Editing a nanobody against a DUF4351 domain-containing protein

The target is a DUF4351 domain-containing protein from Alcaligenaceae, or possibly one domain of it: MSYVTSVERVRLKREREEGKVEGRAEGKAEGKTEGFAALLSTLIARKFGVLPDWAKVRLVAADDVTLNRWAEQILDAQCIEDVFK

The starting binder is a nanobody of 124 residues: QVQLVESGGGLVQAGDSLRVSCAGSGFFSSARLLGWFRQAPGKEREFVASISSLGLTVYADSVRGRFTISRDNAESMMYLQMNSLKPEDTAVYYCAAIFDPDPRTNNPFGFGYWGQGTQVTVSS

Backbone model:
Amino acid sequence: MSYVTSVERVRLKREREEGKVEGRAEGKAEGKTEGFAALLSTLIARKFGVLPDWAKVRLVAADDVTLNRWAEQILDAQCIEDVFK
Amino acid sequence: QVQLVESGGGLVQAGDSLRVSCAGSGFFSSARLLGWFRQAPGKEREFVASISSLGLTVYADSVRGRFTISRDNAESMMYLQMNSLKPEDTAVYYCAAIFDPDPRTNNPFGFGYWGQGTQVTVSS
Repeated sequence: MSYVTSVERVRLKREREEGKVEGRAEGKAEGKTEGFAALLSTLIARKFGVLPDWAKVRLVAADDVTLNRWAEQILDAQCIEDVFK
Repeated sequence: QVQLVESGGGLVQAGDSLRVSCAGSGFFSSARLLGWFRQAPGKEREFVASISSLGLTVYADSVRGRFTISRDNAESMMYLQMNSLKPEDTAVYYCAAIFDPDPRTNNPFGFGYWGQGTQVTVSS
């Protein structure tokens, strides 16, 4: 078994932990966006009924910034199209 | 620039299966959403299915349970497996893509990139 110096061991461990943290953070952020889109879908459907396919597609494709803007628009929307403007 | 090219269309009998493919170039793996649309003669282009970069799917009610969309980002491919085909499935099938999370396009779905289409014909 090859000996690895203390500095190399710390650097290799840091690089591995950074990769894990970055991967976990990306996965958690993606899950949060999915949860937000699902909640928003429920709220829109409660107000306007069954979502048409185009609305479902828009919600799945959106990012957090866009979903936030749409969430603010629900309260003032008079029709489902208003939510996505 | 993004290019989308469909293939795999053809003539089949009702009840058969067929798989159509979409080959992408450029930024294909960066697409937020990939999808299939179809257009029958004399009808408007209609949504069939979509798949996100995370594998989340949306299906039109008319194809749910019969069609399966998938994507292979490593090979820059998207597929539509069509089972239990009906004459009503006869159409030109188009693949499409969304890159912008808040697209401003002429269609409400937001797809801005389109292939040329592949013909699927289902005889009774």

The site is mostly helical. It includes the target's stretch from D53 to D63, where hydrophobic W54, V57, V60 and A61 sit among charged residues, along with target E30, E34, T66 and R69. The binder meets it with some framework residues and all three binding loops, CDR1, CDR2 and CDR3. Numbering runs sequentially along each chain and follows no antibody scheme.

Nothing here was measured; the structures and all effects on binding are a model's predictions. Each trial makes one edit to the working design, meaning the best so far, which at first is the starting binder.

Is P101Y predicted to improve on the working design? No, it is a step backward. The binder's P101, in CDR3, rests against target A62 and D63, while the tyrosine variant cannot be placed on the target with confidence. A large aromatic side chain may fit poorly against this target loop, but there are no reliable new contacts to judge by.

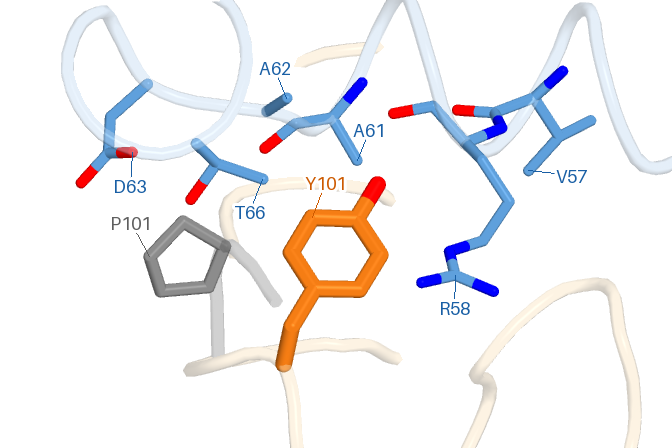
P101Y, laid onto the earlier pose near target A61, A62, D63 and T66, with the old side chain gray, the new one orange and target residues blue. These views use one predicted model apiece and draw its polar contacts as dashes; the discussion ignores those that don't recur across predictions.

Is P103Q an edit I'd regret ordering? Probably, since predicted binding gets worse. This CDR3 proline only grazes target R58, and glutamine finds no lasting contact. Elsewhere, binder I98 leaves target A61, binder P101 leaves target D63, and binder D102 loses its salt bridge to target R58. Proline restricts the backbone, so its likely role is to hold these neighbors in place.

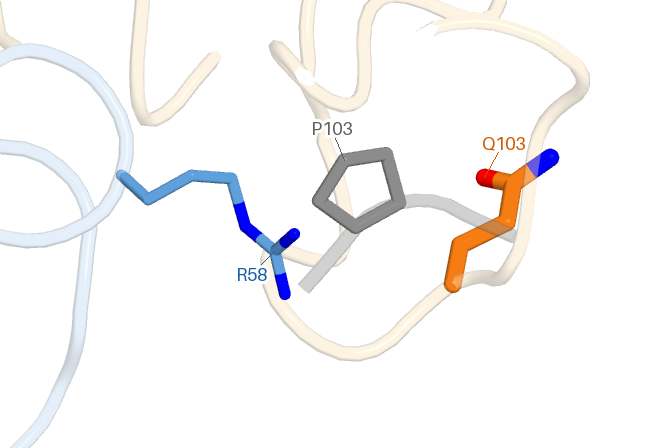
P103Q beside target R58.

Would you expect R104P to loosen the binder's hold? No, the modelled hold tightens. The binder's R104, in CDR3, puts a positive charge near the target's positive R69. Proline removes that charge, and the binder's backbone at both 103 and 104 now hydrogen-bonds to target R58. Binder R32 also settles against target A61.

Less repulsion and a better-shaped loop plausibly outweigh the losses, which are binder D102's salt bridge to target R58 and binder V58's contact with target V57. R104P joins the working design.

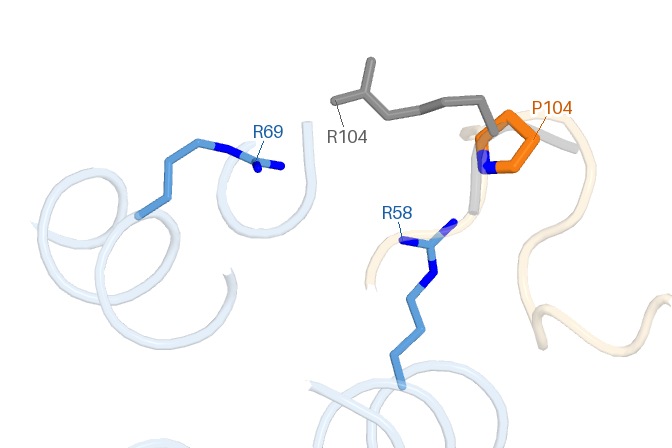
R104P with target R58 and R69.

Does predicted binding survive F109Y intact? Yes, it stays about the same. At this CDR3 position, tyrosine lies against target D53, W54 and V57 just as phenylalanine does. The ring they share seems to do the work, with the added hydroxyl making little difference. The working design keeps F109.

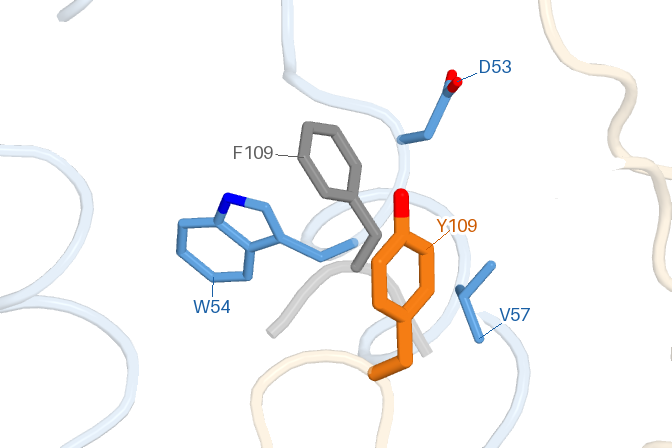
F109Y with target D53, W54 and V57.

Is predicted binding enhanced by P101Y now that R104P is in place? No, it is greatly diminished. Tyrosine gives up proline's contact with target A62 and D63 and finds no stable substitute. Binder R32 loses its hydrogen bond to the backbone of target A62, while binder L33 and I98 come away from target V60 and A61. The edit appears to unsettle CDR1 as well as its own loop.

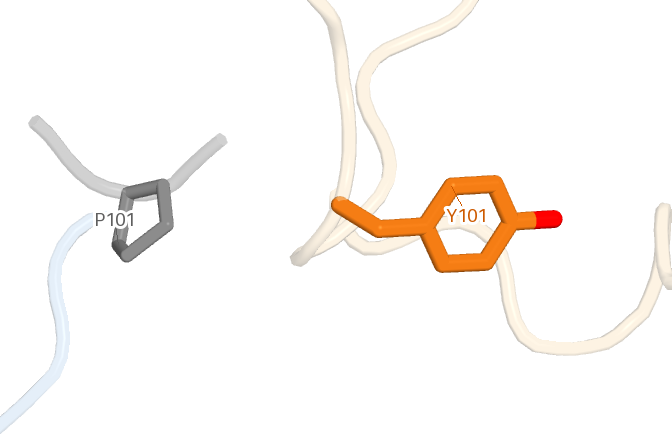
P101Y, with the earlier binder laid onto the new pose.

Does the model rate P104K an improvement on the working design? No, it is a step back. Lysine returns a positive charge to the vicinity of target R69, and the backbone hydrogen bonds from binder 103 and 104 to target R58 disappear. Binder D102 regains its salt bridge to target R58, evidently without making up the difference. Arginine and lysine both trail proline here, which could reflect their charge, their freer backbone or both.

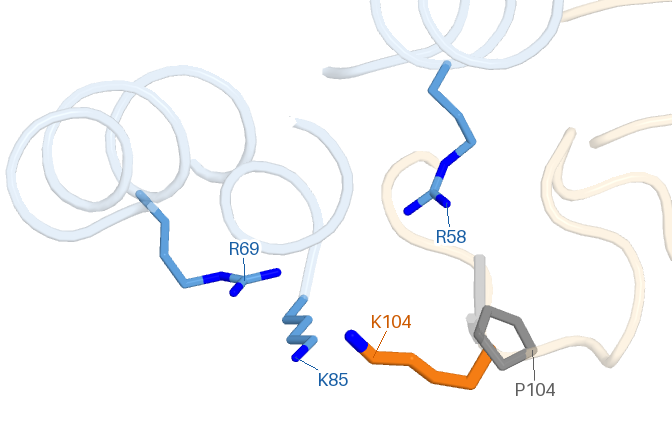
P104K with target R58, R69 and K85.

Would I regret ordering R32Y, as far as binding goes? Probably, as it is predicted to bind far worse. The binder's R32, in CDR1, hydrogen-bonds to the backbone of target A61 and A62 and lies against target A61 and D63. Tyrosine keeps only the packing against A61, and binder L33, I98 and P101 each lose contact too. A stiff ring probably cannot imitate the way arginine's long side chain offers hydrogen-bond donors to backbone oxygens.

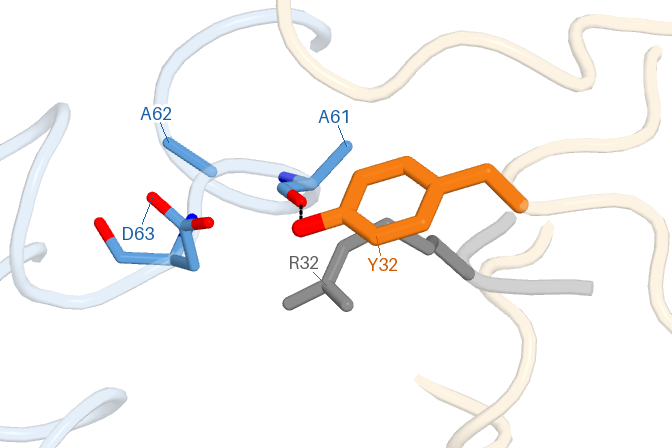
R32Y with target A61, A62 and D63.

Should P101S be expected to loosen the hold on the target? Yes, the computed hold is much looser. Serine retains proline's contacts with target A62 and D63 and even adds hydrogen bonds to target D63 and T66, while binder R32 stops packing against target A61. These contacts do not explain so large a drop. The loss of proline's rigidity is one possible cause.

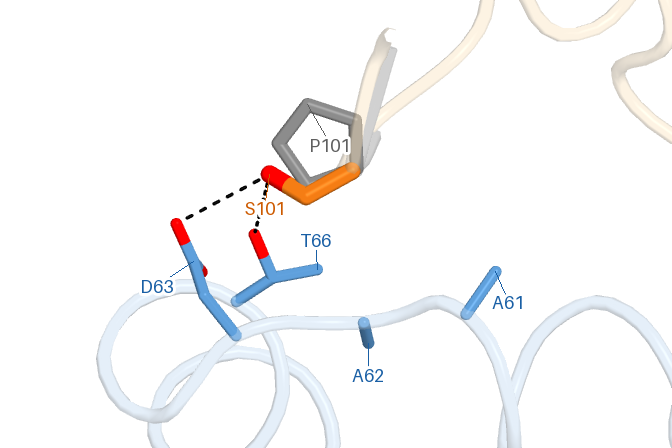
P101S near target A61, A62, D63 and T66, with the earlier binder laid onto the new pose.

Does binding come through R32S intact? No, it is predicted to weaken sharply. Serine only brushes target A61 and makes none of arginine's hydrogen bonds to the target backbone. Binder L33, I98 and F111 also lose their respective contacts with target V60, A61 and V57, although binder V58 gains some packing. Since both a large ring and a small polar group fall well short, arginine's reach and hydrogen bonding seem to be what counts.

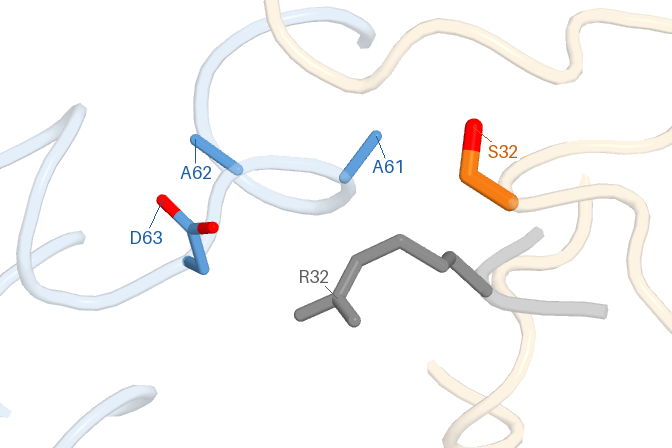
R32S with target A61, A62 and D63.

Does D102E enhance binding in the model? No, it diminishes it greatly. Glutamate keeps this CDR3 aspartate's contact with target T66 and its salt bridge to target R69. The losses lie elsewhere, in the packing of binder R32 and I98 against target A61 and of binder L33 against target V60. Accommodating the extra methylene may cost the neighbors their fit, even though the charge is unchanged.

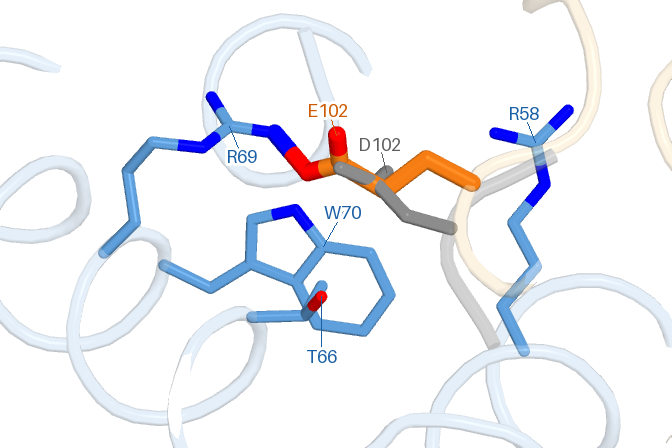
D102E with target R58, T66, R69 and W70.

Is the F109H variant predicted to be better than the working design? No, it is a large step backward. Phenylalanine covers target D53, W54 and V57, whereas the histidine variant has no dependable placement on the target. Given that tyrosine is tolerated, this patch probably favors a six-membered aromatic ring over histidine's smaller, more polar one.

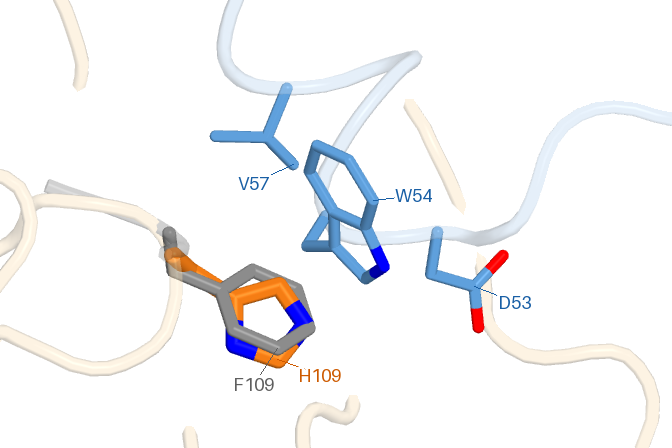
F109H, laid onto the earlier pose beside target D53, W54 and V57.

Would I be sorry to have ordered S50I? Probably, because computed binding is far worse. The binder's S50, in CDR2, hardly reaches target V57, while isoleucine presses against both V57 and V60 of the target. That looks like a good hydrophobic match, so the contacts leave the result unexplained. The branched side chain may simply be too bulky for this spot.

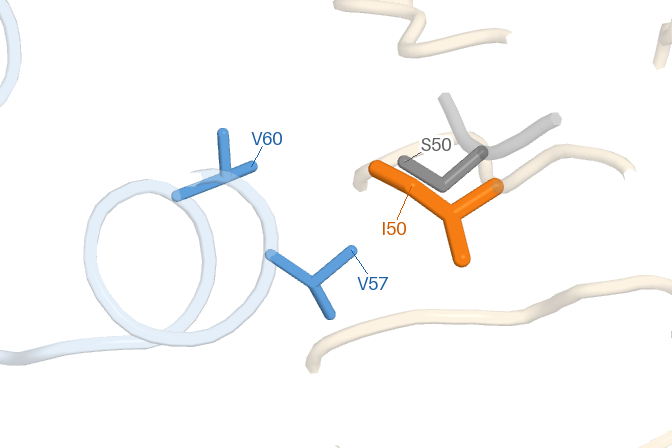
S50I with target V57 and V60.

Would you expect P101N to loosen the binder's grip? Yes, the predicted grip loosens a great deal. Asparagine trades proline's packing against target A62 and D63 for a hydrogen bond to D63, and the binder shifts on the target. Binder V58 gains contact, but binder L33, I98 and D102 part from target V60, A61 and T66. As with serine, a new hydrogen bond seems a poor exchange for proline's shape.

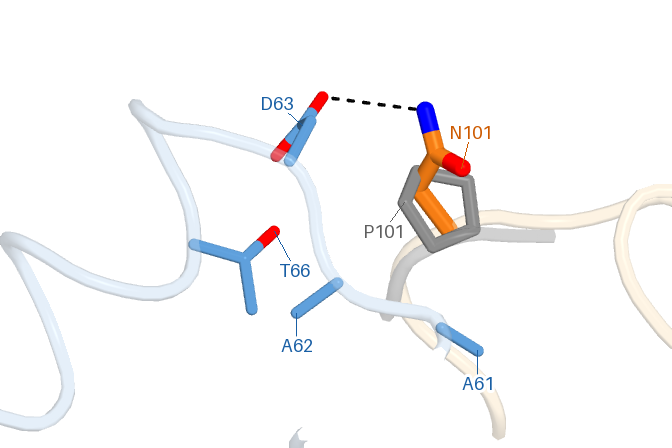
P101N with target A61, A62, D63 and T66.

Does modelled binding stay intact with T105S? Yes, it is essentially unchanged. Threonine at this CDR3 position leans on target K85, and serine, a methyl group smaller, only skims target R58 and K85. That packing apparently contributes little. The working design keeps T105.

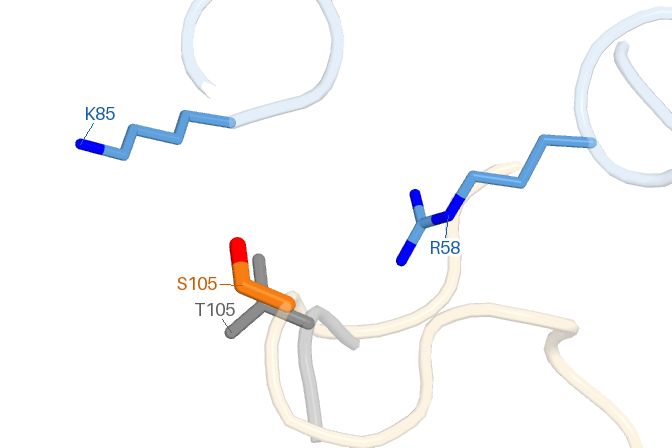
T105S with target R58 and K85.

Is binding to the target enhanced by S50V? No, it is predicted to diminish. Valine makes fuller contact with target V57 than serine does, but binder R32 and L33 lose their packing against target A61 and V60. Valine costs less than the larger isoleucine, which supports the idea that this position has little room.

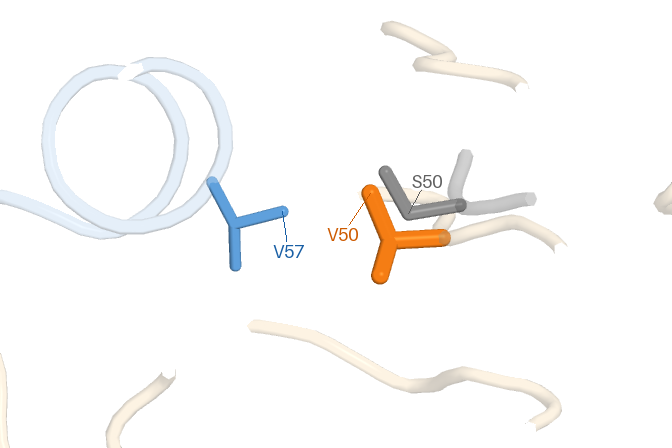
S50V beside target V57.

Is P108D a predicted improvement on the working design? No, it is a long step backward. The binder's P108, in CDR3, sits against target W54 while its backbone hydrogen-bonds to target R58. Aspartate maintains neither interaction, and binder R32 loses its packing against target A61. A charged group is probably a poor partner for the tryptophan ring, and the loop may also lose its shape without proline.

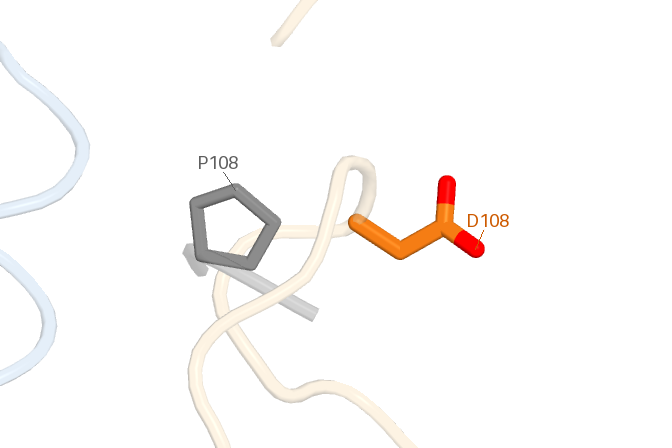
P108D, with the earlier binder laid onto the new pose.

Is L54S something I'd regret ordering? No, it improves predicted binding. The binder's L54, in CDR2, holds a hydrophobic side chain against the acidic E30 and E34 of the target. Serine instead hydrogen-bonds to target E34, with no contact changes elsewhere. A small hydroxyl group likely suits this charged patch, since it can partner a carboxylate and leave room for water. L54S joins R104P in the working design.

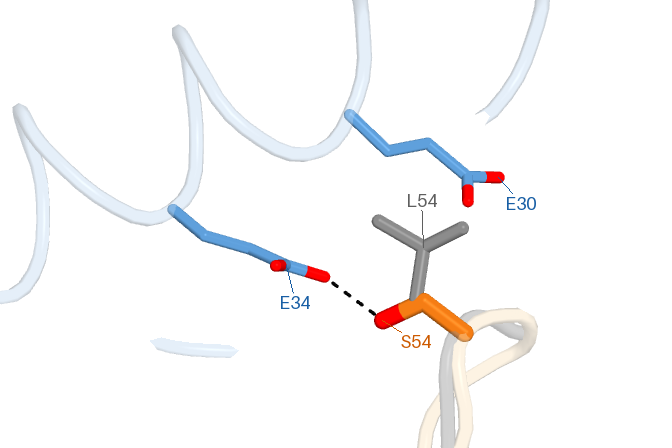
L54S near target E30 and E34, with the earlier binder laid onto the new pose.

With L54S in place, should T105S be expected to loosen the hold? No, the modelled hold is about the same. Serine again exchanges threonine's packing against target K85 for light contact with target R58 and K85. Binder L56 moves from target E34 to V60, and binder N107 loses a backbone hydrogen bond to target R58. These changes seem either minor or offsetting, and T105 stays.

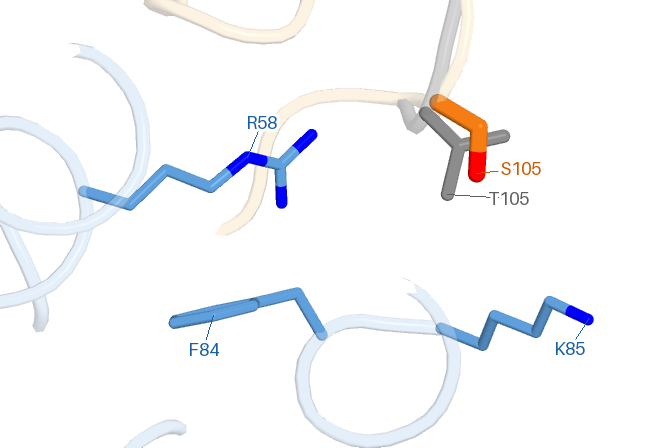
T105S with target R58, F84 and K85.

Does binding survive P101Y intact in the design carrying L54S+R104P? No, it is predicted to weaken severely. The binder shifts, and tyrosine leaves proline's place against target A62 and D63 for glancing contact with target T66 and W70. The hydrogen bonds from binder R32 to target A62 and from binder P103 to target R58 are lost, as is binder I98's contact with target A61. Tyrosine fares worse in every background tried, which points to a poor fit at the position itself.

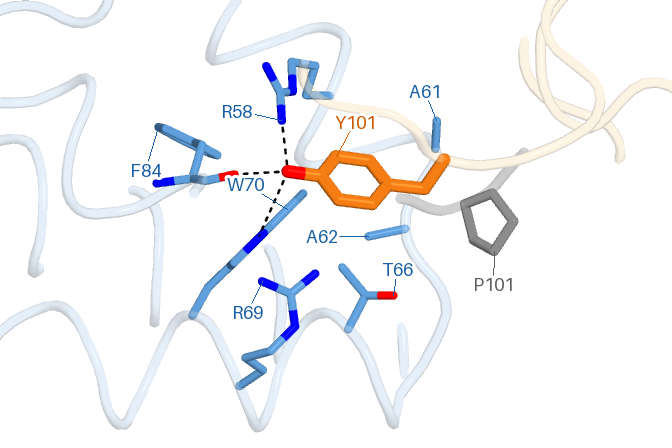
P101Y with target residues including R58, A61, A62, T66 and W70.

The best design overall is L54S+R104P. It is predicted to bind far better than the starting binder, with moderate confidence in the modelled interface. Its sequence is: QVQLVESGGGLVQAGDSLRVSCAGSGFFSSARLLGWFRQAPGKEREFVASISSSGLTVYADSVRGRFTISRDNAESMMYLQMNSLKPEDTAVYYCAAIFDPDPPTNNPFGFGYWGQGTQVTVSS

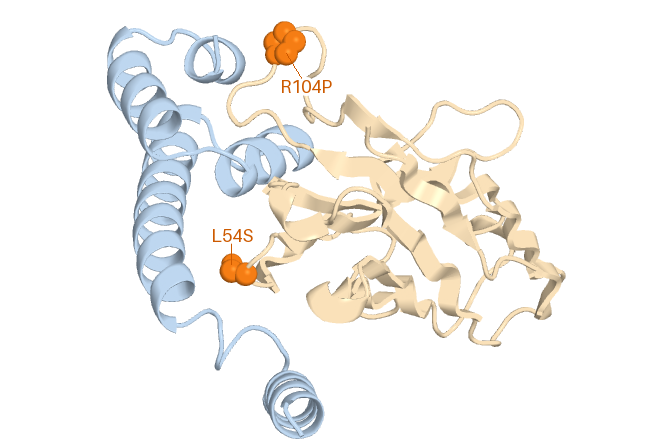
The whole final complex, with the target pale blue, the binder pale orange and the side chains changed by L54S+R104P as orange spheres.

What does this target want from a binder? The predictions favor an arginine at binder 32 to reach the backbone of target A61 and A62, and phenylalanine or tyrosine at binder 109 over target W54 and V57. Binder L33 and I98 are untested by edits, but their packing against target V60 and A61 is often lost in poorer variants. In CDR3, the predictions favor prolines at 101, 103, 104 and 108, probably to shape a loop that fits the target and presents its backbone to target R58, with aspartate at 102 facing target R69. In CDR2, they favor serine at 50, where room seems limited, and at 54, where it can hydrogen-bond to target E34. Binder 105 accepts threonine or serine.

The predictions argue against a positive side chain at binder 104, branched hydrophobic ones at 50, leucine at 54, histidine at 109 and even the longer acid at 102. They also argue against giving up a CDR3 proline for a polar or aromatic side chain, including when the replacement adds hydrogen bonds.